Designing a nanobody against a bacterial DUF3630 family protein

Target, a DUF3630 family protein: MYVELEVDQEFAAICKQIKEENKSEAEWRLIESDSMFQTENYEGGFDATEMEFCFSYYDAAGREYWFQLPLAQVQEIAAGKSLKLYLREAEK

Starting nanobody, numbered sequentially along the chain: QVQLQESGGGSVQAGGSLKLSCAASGRIFRVHRMGWFRQAPGQDREFVATISGIGYTYYADSVKGRFTISRDNAKNTGYLQMNSLKPEDTAVYYCAAKVSFRYSDIEEFDYWGQGTQVTVSS

Structure prediction before any mutation:
């Protein structure tokens, strides 16, 4: 059910963009539906219900996976820390 | 607030084609998923197709190979190209949009259109 994925440079770039916005969780909550981060294989934004960033990842076969990270972990990835992502396959 | 307006419905003979449009107003699409659903009289609403903000698609088995979902993010508009139509495709077709990023085991859409009738005659 879960897949482990090392943080790649594509996703790390999203984390750097989020860090550069220099917003607190409270500030992210206010713009929830207007937050948007997209790359070739990742898309997502802040979810005010969970107070975490939520993302989709698409693999080479086009299968969609979900994961979420609190702002603090996003900031750690942006700072270059090695982290593993724990992905849940989306059910359609 | 987002409002969705479908267009392009109508009557066509079996084997024909129609292209539905869904124009969104109020807010610009973000990392938003769009979908198409349909409902025939006396039946439950049925999933037809969905497309992610970056273009990944998924289709119900009953429409694979015949229907194509697409979107133009610059125009805030989604489309459903329906080819090789069958009488079984007769239904009211609804556009849907997801504005939240919260993941779910079941597709949840925040906004729905009012529907457009598609009628396929033998």

All structures and changes in binding here come from computation, not measurement.

1. Problem: In the binder's CDR2, glycine 53 hydrogen-bonds through its backbone to target Glu43, and tyrosine 56 rests on target Tyr58 and Gly62. What follows from changing glycine 53 to leucine and tyrosine 56 to threonine? Solution: Predicted affinity is much lower, with no reliable pose. Leucine may crowd the backbone contact, or threonine may be too short to replace the ring. The starting design remains the running best.

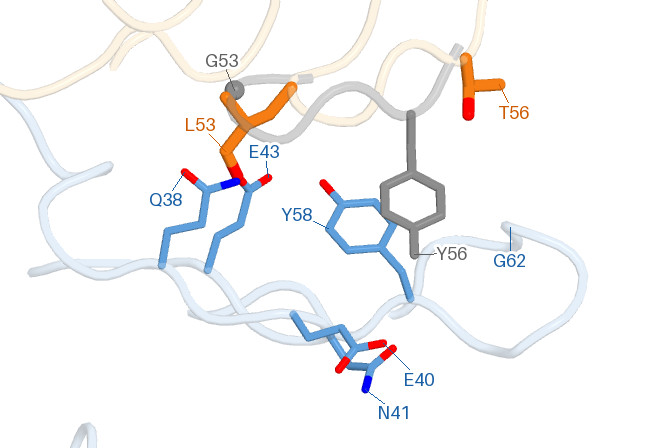
Gly53 to leucine and Tyr56 to threonine near target Glu43, Tyr58 and Gly62, with old side chains gray, new ones orange and target residues blue. Each close-up shows one of several predicted models, with close polar atoms joined by dashes; the text goes by what most predictions agree on, which may be fewer bonds.

2. Problem: Arginine 30 in CDR1 lies against target Met36 and forms a salt bridge with Asp34, while aspartate 105 in CDR3 grazes target Glu91. What if both become serine? Solution: Predicted affinity is higher, making this the running best. Ser30 keeps only the Met36 contact, and Ser105 brushes target Glu91 and Lys92. Binder Phe101 gains target Cys54. The salt bridge appears dispensable, and removing a negative charge near Glu91 may help.

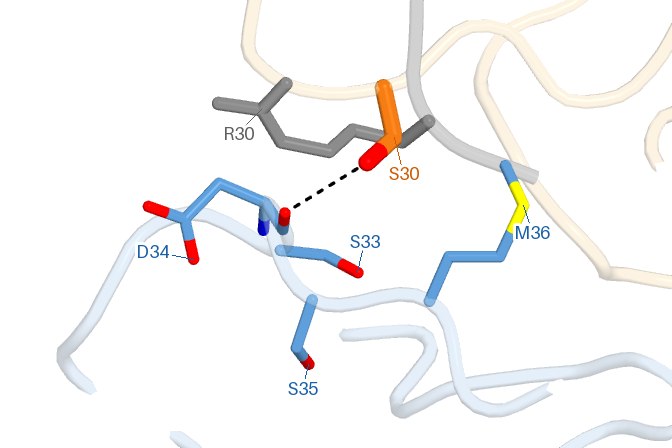
Arg30 to serine, beside target Asp34 and Met36.

3. Problem: Phenylalanine 29 skims target Asp34. Isoleucine 54 nestles among target Gln38, Asn41, Glu43 and Tyr58, its backbone bonded to Glu43. How does the binder take phenylalanine 29 to histidine with isoleucine 54 to threonine? Solution: Predicted affinity is far lower and no dependable complex emerges, so both edits are dropped. Smaller, polar threonine probably fills the site poorly, though histidine may contribute.

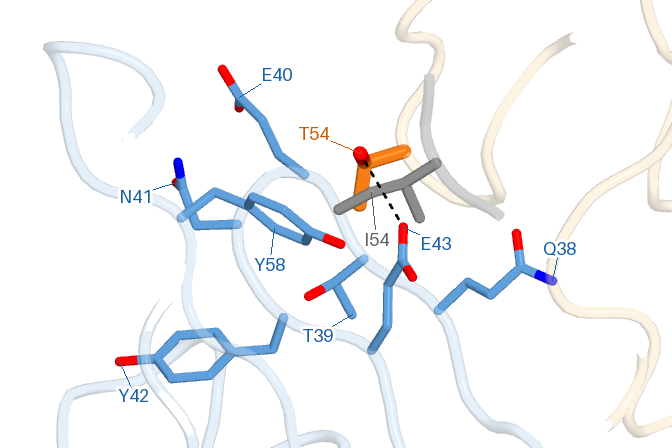
Ile54 to threonine, among target Gln38, Asn41, Glu43 and Tyr58.

4. Problem: Isoleucine 54 has those same neighbours, and lysine 98 lightly touches target Trp66. What about isoleucine 54 to valine and lysine 98 to glutamine? Solution: The variant is discarded, with much lower predicted affinity and an uncertain pose. Valine is hydrophobic but a carbon shorter, so reach may matter. The lost lysine charge is another candidate.

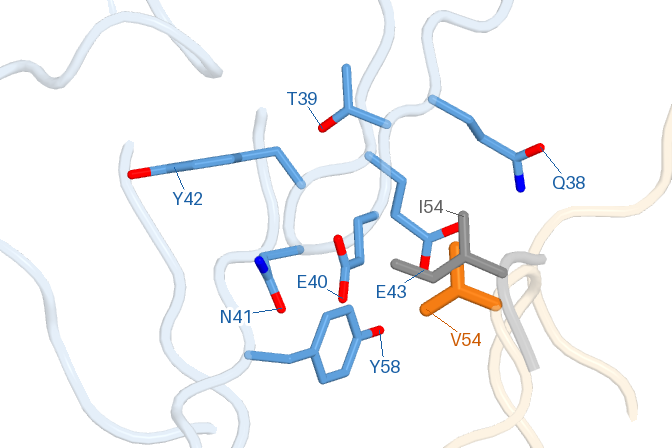
Ile54 to valine, with target Gln38, Asn41, Glu43 and Tyr58.

5. Problem: Besides Ile54's contacts, binder Tyr56 now bonds to target Asn41 while covering Tyr58 and Gly62. Ser104 grazes target Trp66, and Ser105 grazes Glu91 and Lys92. What comes of isoleucine 54 to valine, tyrosine 56 to valine, serine 104 to histidine and serine 105 to aspartate? Solution: Predicted affinity is far lower, without a trustworthy pose, and nothing is kept. Shrinking both CDR2 residues plausibly uncovers target Tyr58, but the edits cannot be separated.

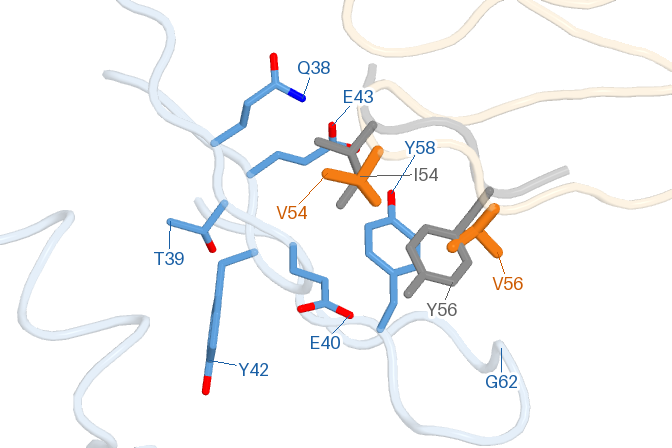
Ile54 and Tyr56 to valine, near target Glu43, Tyr58 and Gly62.

6. Problem: Binder Ile28 has no steady contact, Val31 brushes target Met36, Ile54 occupies its site by target Glu43, and binder Tyr58 meets target Lys92 and bonds to Gly62's backbone. How do isoleucine 28 to threonine, valine 31 to isoleucine, isoleucine 54 to leucine and tyrosine 58 to threonine fare? Solution: This variant becomes the running best, with higher predicted affinity. Leu54 retains isoleucine's contacts and adds target Tyr42, while Thr28, Ile31 and Thr58 touch the target only lightly. Binder Ser52 gains a hydrogen bond to target Tyr58, and Ile106 settles on target Trp66. Leucine, branching farther from the backbone, may fit better, although the credit is shared.

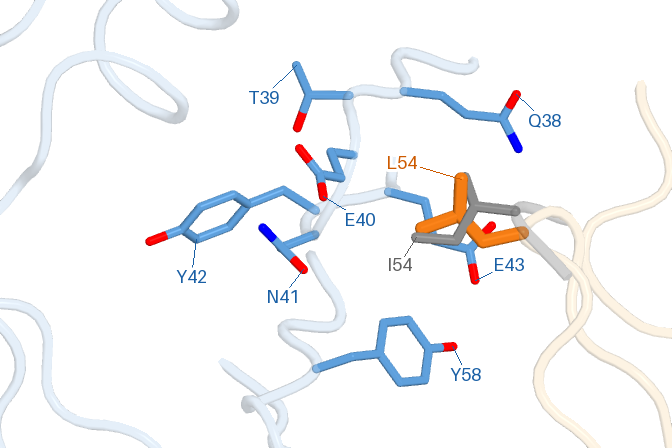
Ile54 to leucine, beside target Gln38, Asn41, Tyr42, Glu43 and Tyr58.

7. Problem: Gly53 bonds to target Glu43. Binder Arg102 lies along target Asp47, Glu50 and Cys54, with salt bridges to Asp47 and Glu52. What is the effect of glycine 53 to alanine and arginine 102 to lysine? Solution: Predicted affinity is lower, so the running best stands. Ala53 loses the backbone bond, and Lys102 merely grazes target Asp47 and Thr49. Charge alone may be insufficient here, since arginine's broad guanidinium group can span carboxylates more readily than lysine's amine.

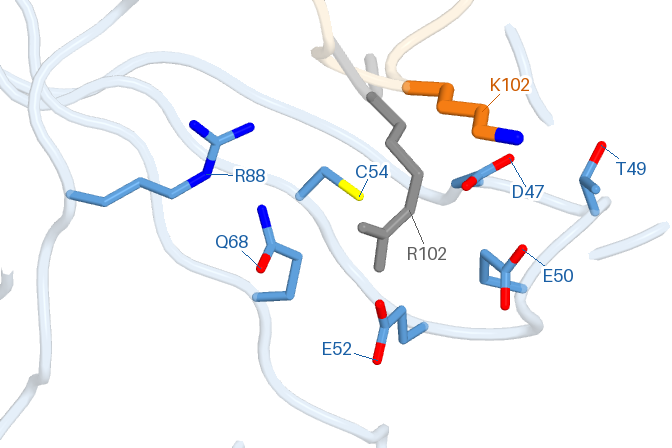
Arg102 to lysine, near target Asp47, Thr49, Glu50 and Glu52.

8. Problem: Binder Phe29 now leans on target Asp34, and Gly53 bonds to target Glu43. What happens with phenylalanine 29 to aspartate and glycine 53 to aspartate? Solution: Much lower predicted affinity rules out the pair, and no convincing pose is found. Each edit puts a negative charge beside an acidic target residue, so repulsion is a likely cause.

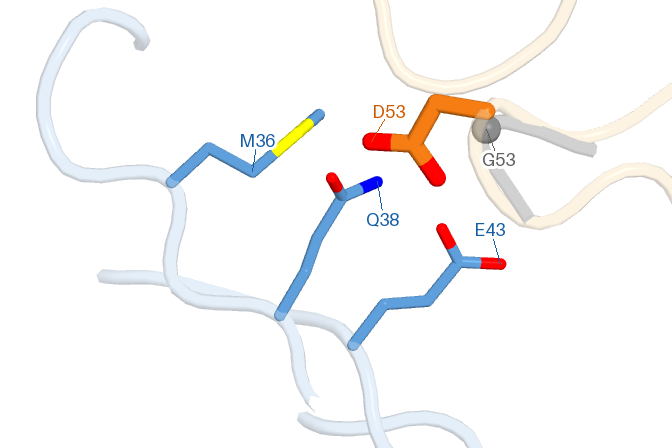
Gly53 to aspartate, overlaid on the earlier pose by target Met36, Gln38 and Glu43.

9. Problem: Gly53 and Leu54 both bond to target Glu43 through their backbones, and leucine also fills the site lined by target Tyr42 and Tyr58. What of glycine 53 to lysine with leucine 54 to methionine? Solution: Predicted affinity is far lower, the placement is unreliable, and neither edit stays. Lysine complements glutamate's charge but may lack room, and flexible methionine may fit less snugly.

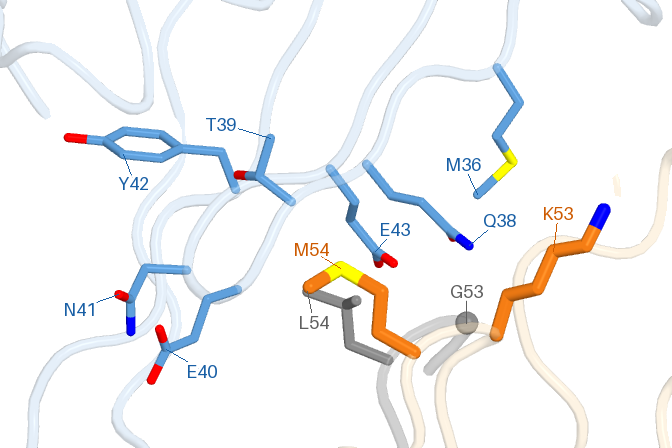
Gly53 to lysine and Leu54 to methionine, near target Gln38, Tyr42 and Glu43.

10. Problem: Binder Thr28 grazes target Asp34, His32 contacts Met36 and Glu43, and Leu54 holds its usual site. Binder Ile106 lies on target Trp66, Glu91 and Lys92, bonding backbone to backbone with Glu91. How do threonine 28 to isoleucine, histidine 32 to arginine, leucine 54 to isoleucine and isoleucine 106 to threonine compare? Solution: The variant is set aside, its predicted affinity much lower and its pose unresolved. Both restored isoleucines were tolerated earlier, so suspicion falls on bulky Arg32 or on lost hydrophobic surface at 106.

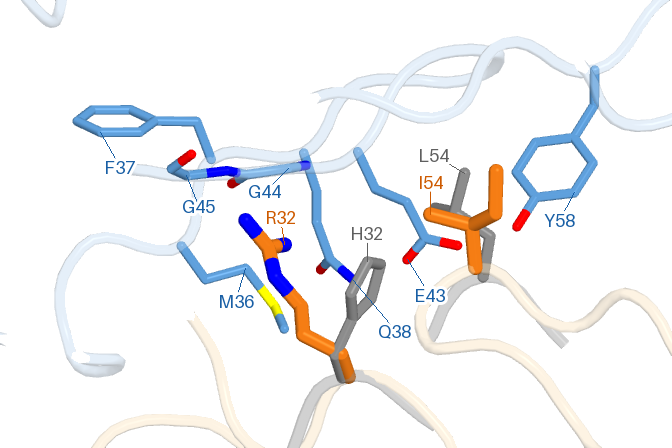
Leu54 to isoleucine and His32 to arginine, overlaid on the earlier pose near target Met36, Glu43 and Tyr58.

11. Problem: Binder Ser30 touches target Met36, Gly53 bonds to Glu43, and Tyr56 covers target Tyr58 and Gly62. What results from serine 30 to glycine, glycine 53 to tyrosine and tyrosine 56 to arginine? Solution: Predicted affinity is lower, and the edits are dropped. Gly30 only brushes target Ser33. Tyr53 meets target Met36 and Gln38, while Arg56 stays on target Tyr58 and bonds to Asn41 and Glu40's backbone. These gains apparently fail to repay the lost bonds from position 53 to Glu43 and from binder Ser52 to target Tyr58.

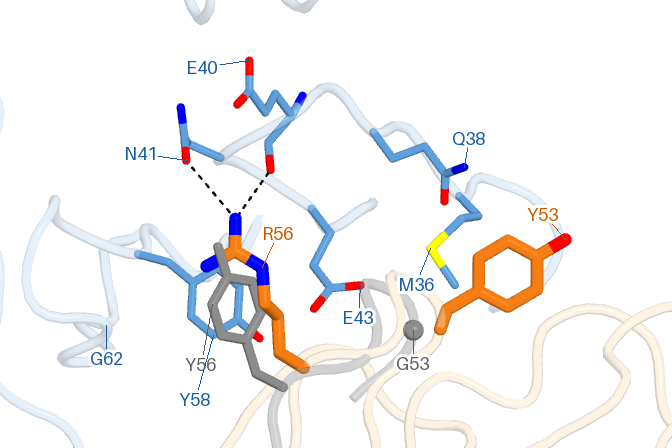
Tyr56 to arginine and Gly53 to tyrosine, with target Met36, Gln38, Glu40, Asn41 and Tyr58.

12. Problem: Binder Phe29 rests on target Asp34, whereas binder Met34 has no lasting target contact. What do phenylalanine 29 to methionine and methionine 34 to tryptophan do? Solution: Higher predicted affinity makes this the running best. Met29 skims target Ser33 and Asp34, and Trp34 stays off the target. New hydrogen bonds join binder Ser30 to target Asp34 and binder Arg33 to target Tyr58, though Ser30 leaves Met36. The benefit may be indirect, through a reshaped CDR1.

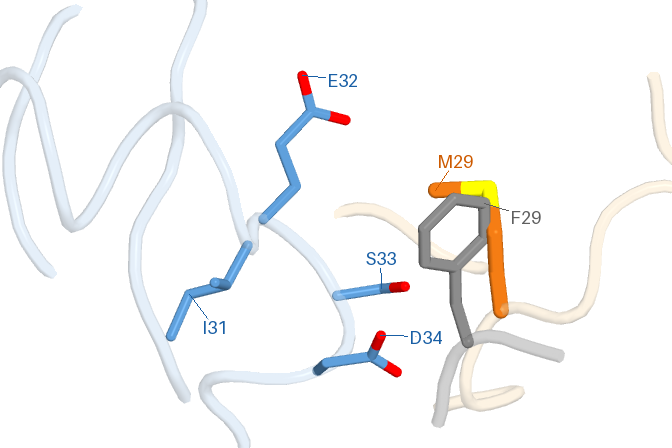
Phe29 to methionine, beside target Ser33 and Asp34.

13. Problem: Gly53's backbone now bonds to target Gln38 and Glu43. Binder Phe101 covers target Ser33, Met36, Gly44 and Gly45, and Ser104 grazes Trp66 and Glu91. What follows from glycine 53 to asparagine, phenylalanine 101 to methionine and serine 104 to proline? Solution: Predicted affinity is much lower, leaving the running best unchanged. Asn53 still bonds to both partners, but Met101 loses target Ser33 and Gly44, and binder Arg102 loses its Asp47 salt bridge. A flat ring probably suits the glycine surface better, and proline may distort CDR3.

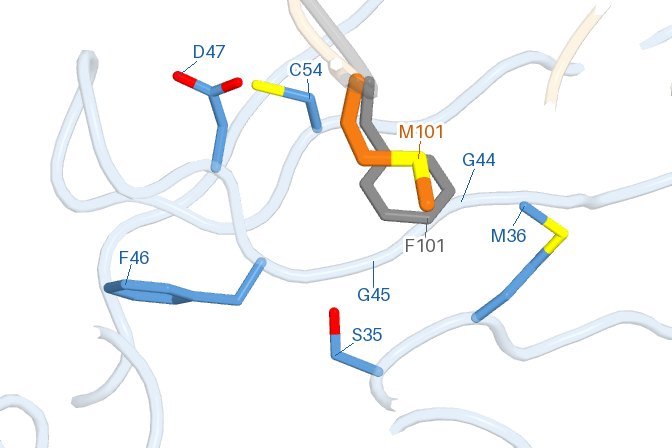
Phe101 to methionine, by target Met36, Gly44, Gly45 and Asp47.

14. Problem: Binder His32 contacts target Met36, Leu54 reaches Tyr42, Val99 grazes Ser33, and Glu107 lies against Lys92. How does the binder respond to histidine 32 to arginine, leucine 54 to isoleucine, valine 99 to leucine and glutamate 107 to glycine? Solution: With far lower predicted affinity, the variant is rejected. Arg32 bonds to target Ser33's backbone, but Ile54 misses Tyr42, and Leu99 and Gly107 make no steady contact. Binder Ser30's bonds to target Asp34 vanish, so arginine may be displacing CDR1.

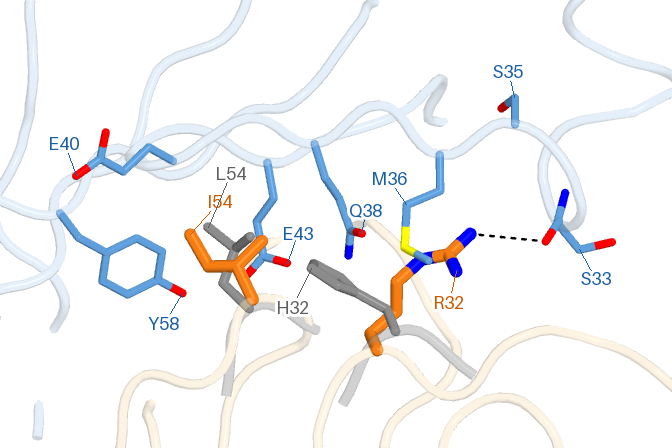
Leu54 to isoleucine and His32 to arginine, among target Ser33, Met36, Glu43 and Tyr58.

15. Problem: Binder Ser30 hydrogen-bonds to target Asp34, and Gly53 to Gln38 and Glu43. What about serine 30 to alanine and glycine 53 to lysine? Solution: Predicted affinity is much lower, and both are discarded. Those bonds give way to packing, Ala30 on target Met36 and Lys53 on Met36 and Gln38. The binder shifts, breaking the links from its Ser52 to target Glu43 and its Arg102 to Glu52. Lysine plausibly acts as a wedge.

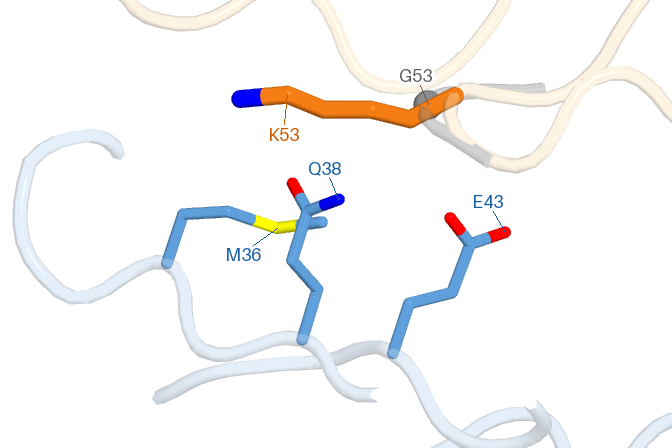
Gly53 to lysine, near target Met36, Gln38 and Glu43.

16. Problem: Binder Met29 skims target Ser33 and Asp34, Ser52 bonds to target Glu43 and Tyr58, and Glu107 meets Lys92. What comes of methionine 29 to valine, serine 52 to alanine and glutamate 107 to tyrosine? Solution: None is kept, as predicted affinity is far lower. Val29 still grazes Asp34 and Tyr107 still meets Lys92, but Ala52 cannot make serine's hydrogen bonds. The missing hydroxyl is the likeliest cause.

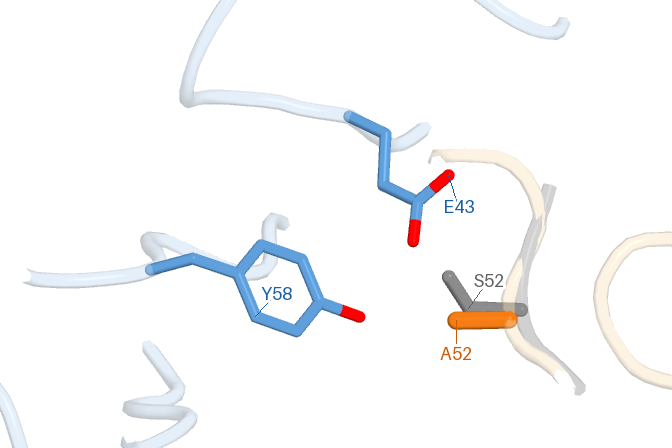
Ser52 to alanine, beside target Glu43 and Tyr58.

17. Problem: Binder Arg33 pairs with target Glu64 and bonds to target Tyr58. Phe101 covers target Gly44 and Gly45, Arg102 bridges Asp47 and Glu52, and Glu107 touches Lys92. What if arginine 33, phenylalanine 101 and arginine 102 all change to tyrosine, and glutamate 107 to serine? Solution: Predicted affinity is much lower, no credible pose forms, and the running best holds. Removing both arginines probably leaves the target's acidic groups without partners.

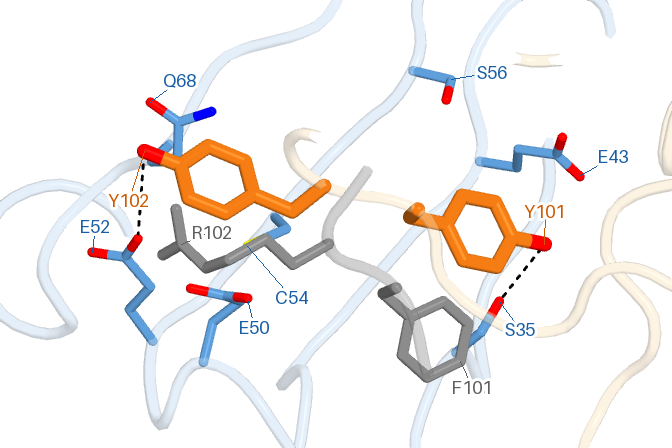
Phe101 and Arg102 to tyrosine, near target Glu43, Glu50, Glu52 and Cys54.

18. Problem: Arg102 has those same salt bridges, and binder Ser105 brushes target Trp66, Glu91 and Lys92. How do arginine 102 to tyrosine and serine 105 to valine fare? Solution: Far lower predicted affinity and a doubtful pose exclude this variant. Binder Arg33 and Phe101 are intact here, which strengthens the case that the acidic patch needs Arg102, though valine may also hurt.

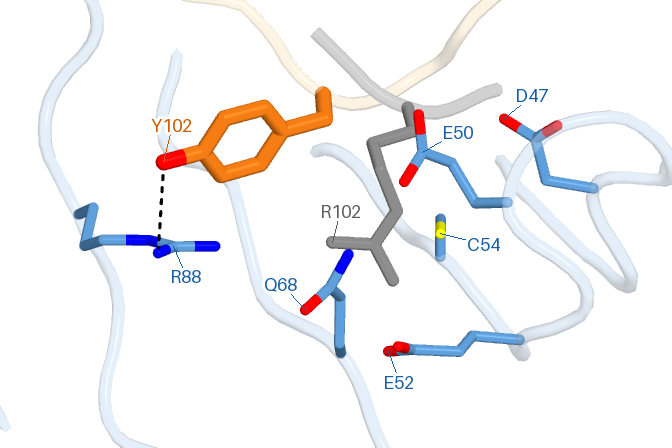
Arg102 to tyrosine, facing target Asp47, Glu50 and Glu52.

19. Problem: Binder His32 contacts target Met36, Thr58 has no steady partner, and Glu107 lies on target Lys92. What is the effect of histidine 32 to alanine, threonine 58 to tyrosine and glutamate 107 to threonine? Solution: Predicted affinity is higher, and all three edits are kept. Ala32 leaves the target, and binder Tyr58 rests on Lys92, which Thr107 only grazes. Binder Ser100 bonds to target Asp47, and Phe101 gains Glu43 and Cys54, although Ser30's bonds to Asp34 and Arg33's to target Tyr58 disappear. Alanine may make room for CDR3 to settle, but no edit is isolated.

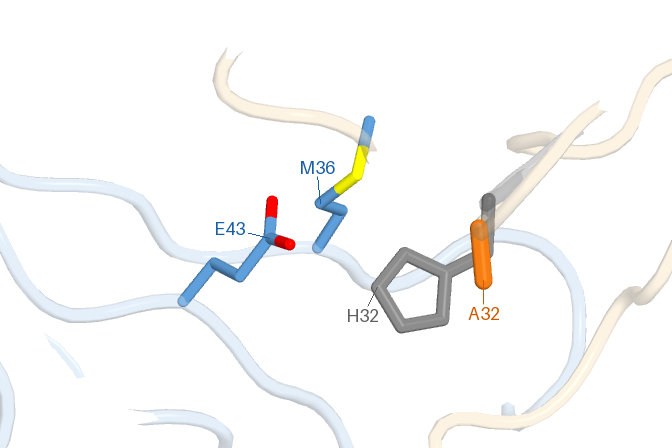
His32 to alanine, near target Met36 and Glu43.

Variant 19 is the best overall, with a confidently modelled interface and far higher predicted affinity than the start. Its sequence: QVQLQESGGGSVQAGGSLKLSCAASGRTMSIARWGWFRQAPGQDREFVATISGLGYTYYADSVKGRFTISRDNAKNTGYLQMNSLKPEDTAVYYCAAKVSFRYSSITEFDYWGQGTQVTVSS

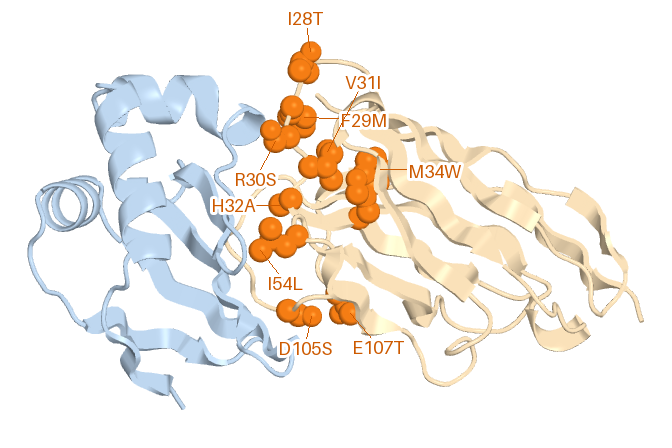
The final complex, with the target pale blue, the binder pale orange and side chains that differ from the start as orange spheres.

For this target, the predictions favor a close-fitting CDR2: Ser52 for hydrogen bonding, Gly53 to bring the backbone against target Gln38 and Glu43, hydrophobic Leu54 reaching target Tyr42, and aromatic Tyr56 over target Tyr58. In CDR3 they favor the Phe101 ring over target Met36 and Gly44, Arg102 between Asp47 and Glu52, and Tyr103 and Ile106 against Trp66. In CDR1, Arg33 pairs with target Glu64, while small residues suit positions 30 and 32.

The predictions disfavor any tested side chain at binder position 53, shorter or polar residues at 54, arginine at 32, replacement of Arg102, and negative charge beside the target's acidic groups. Because every variant combines edits, these preferences are inferences, firmest where they recur.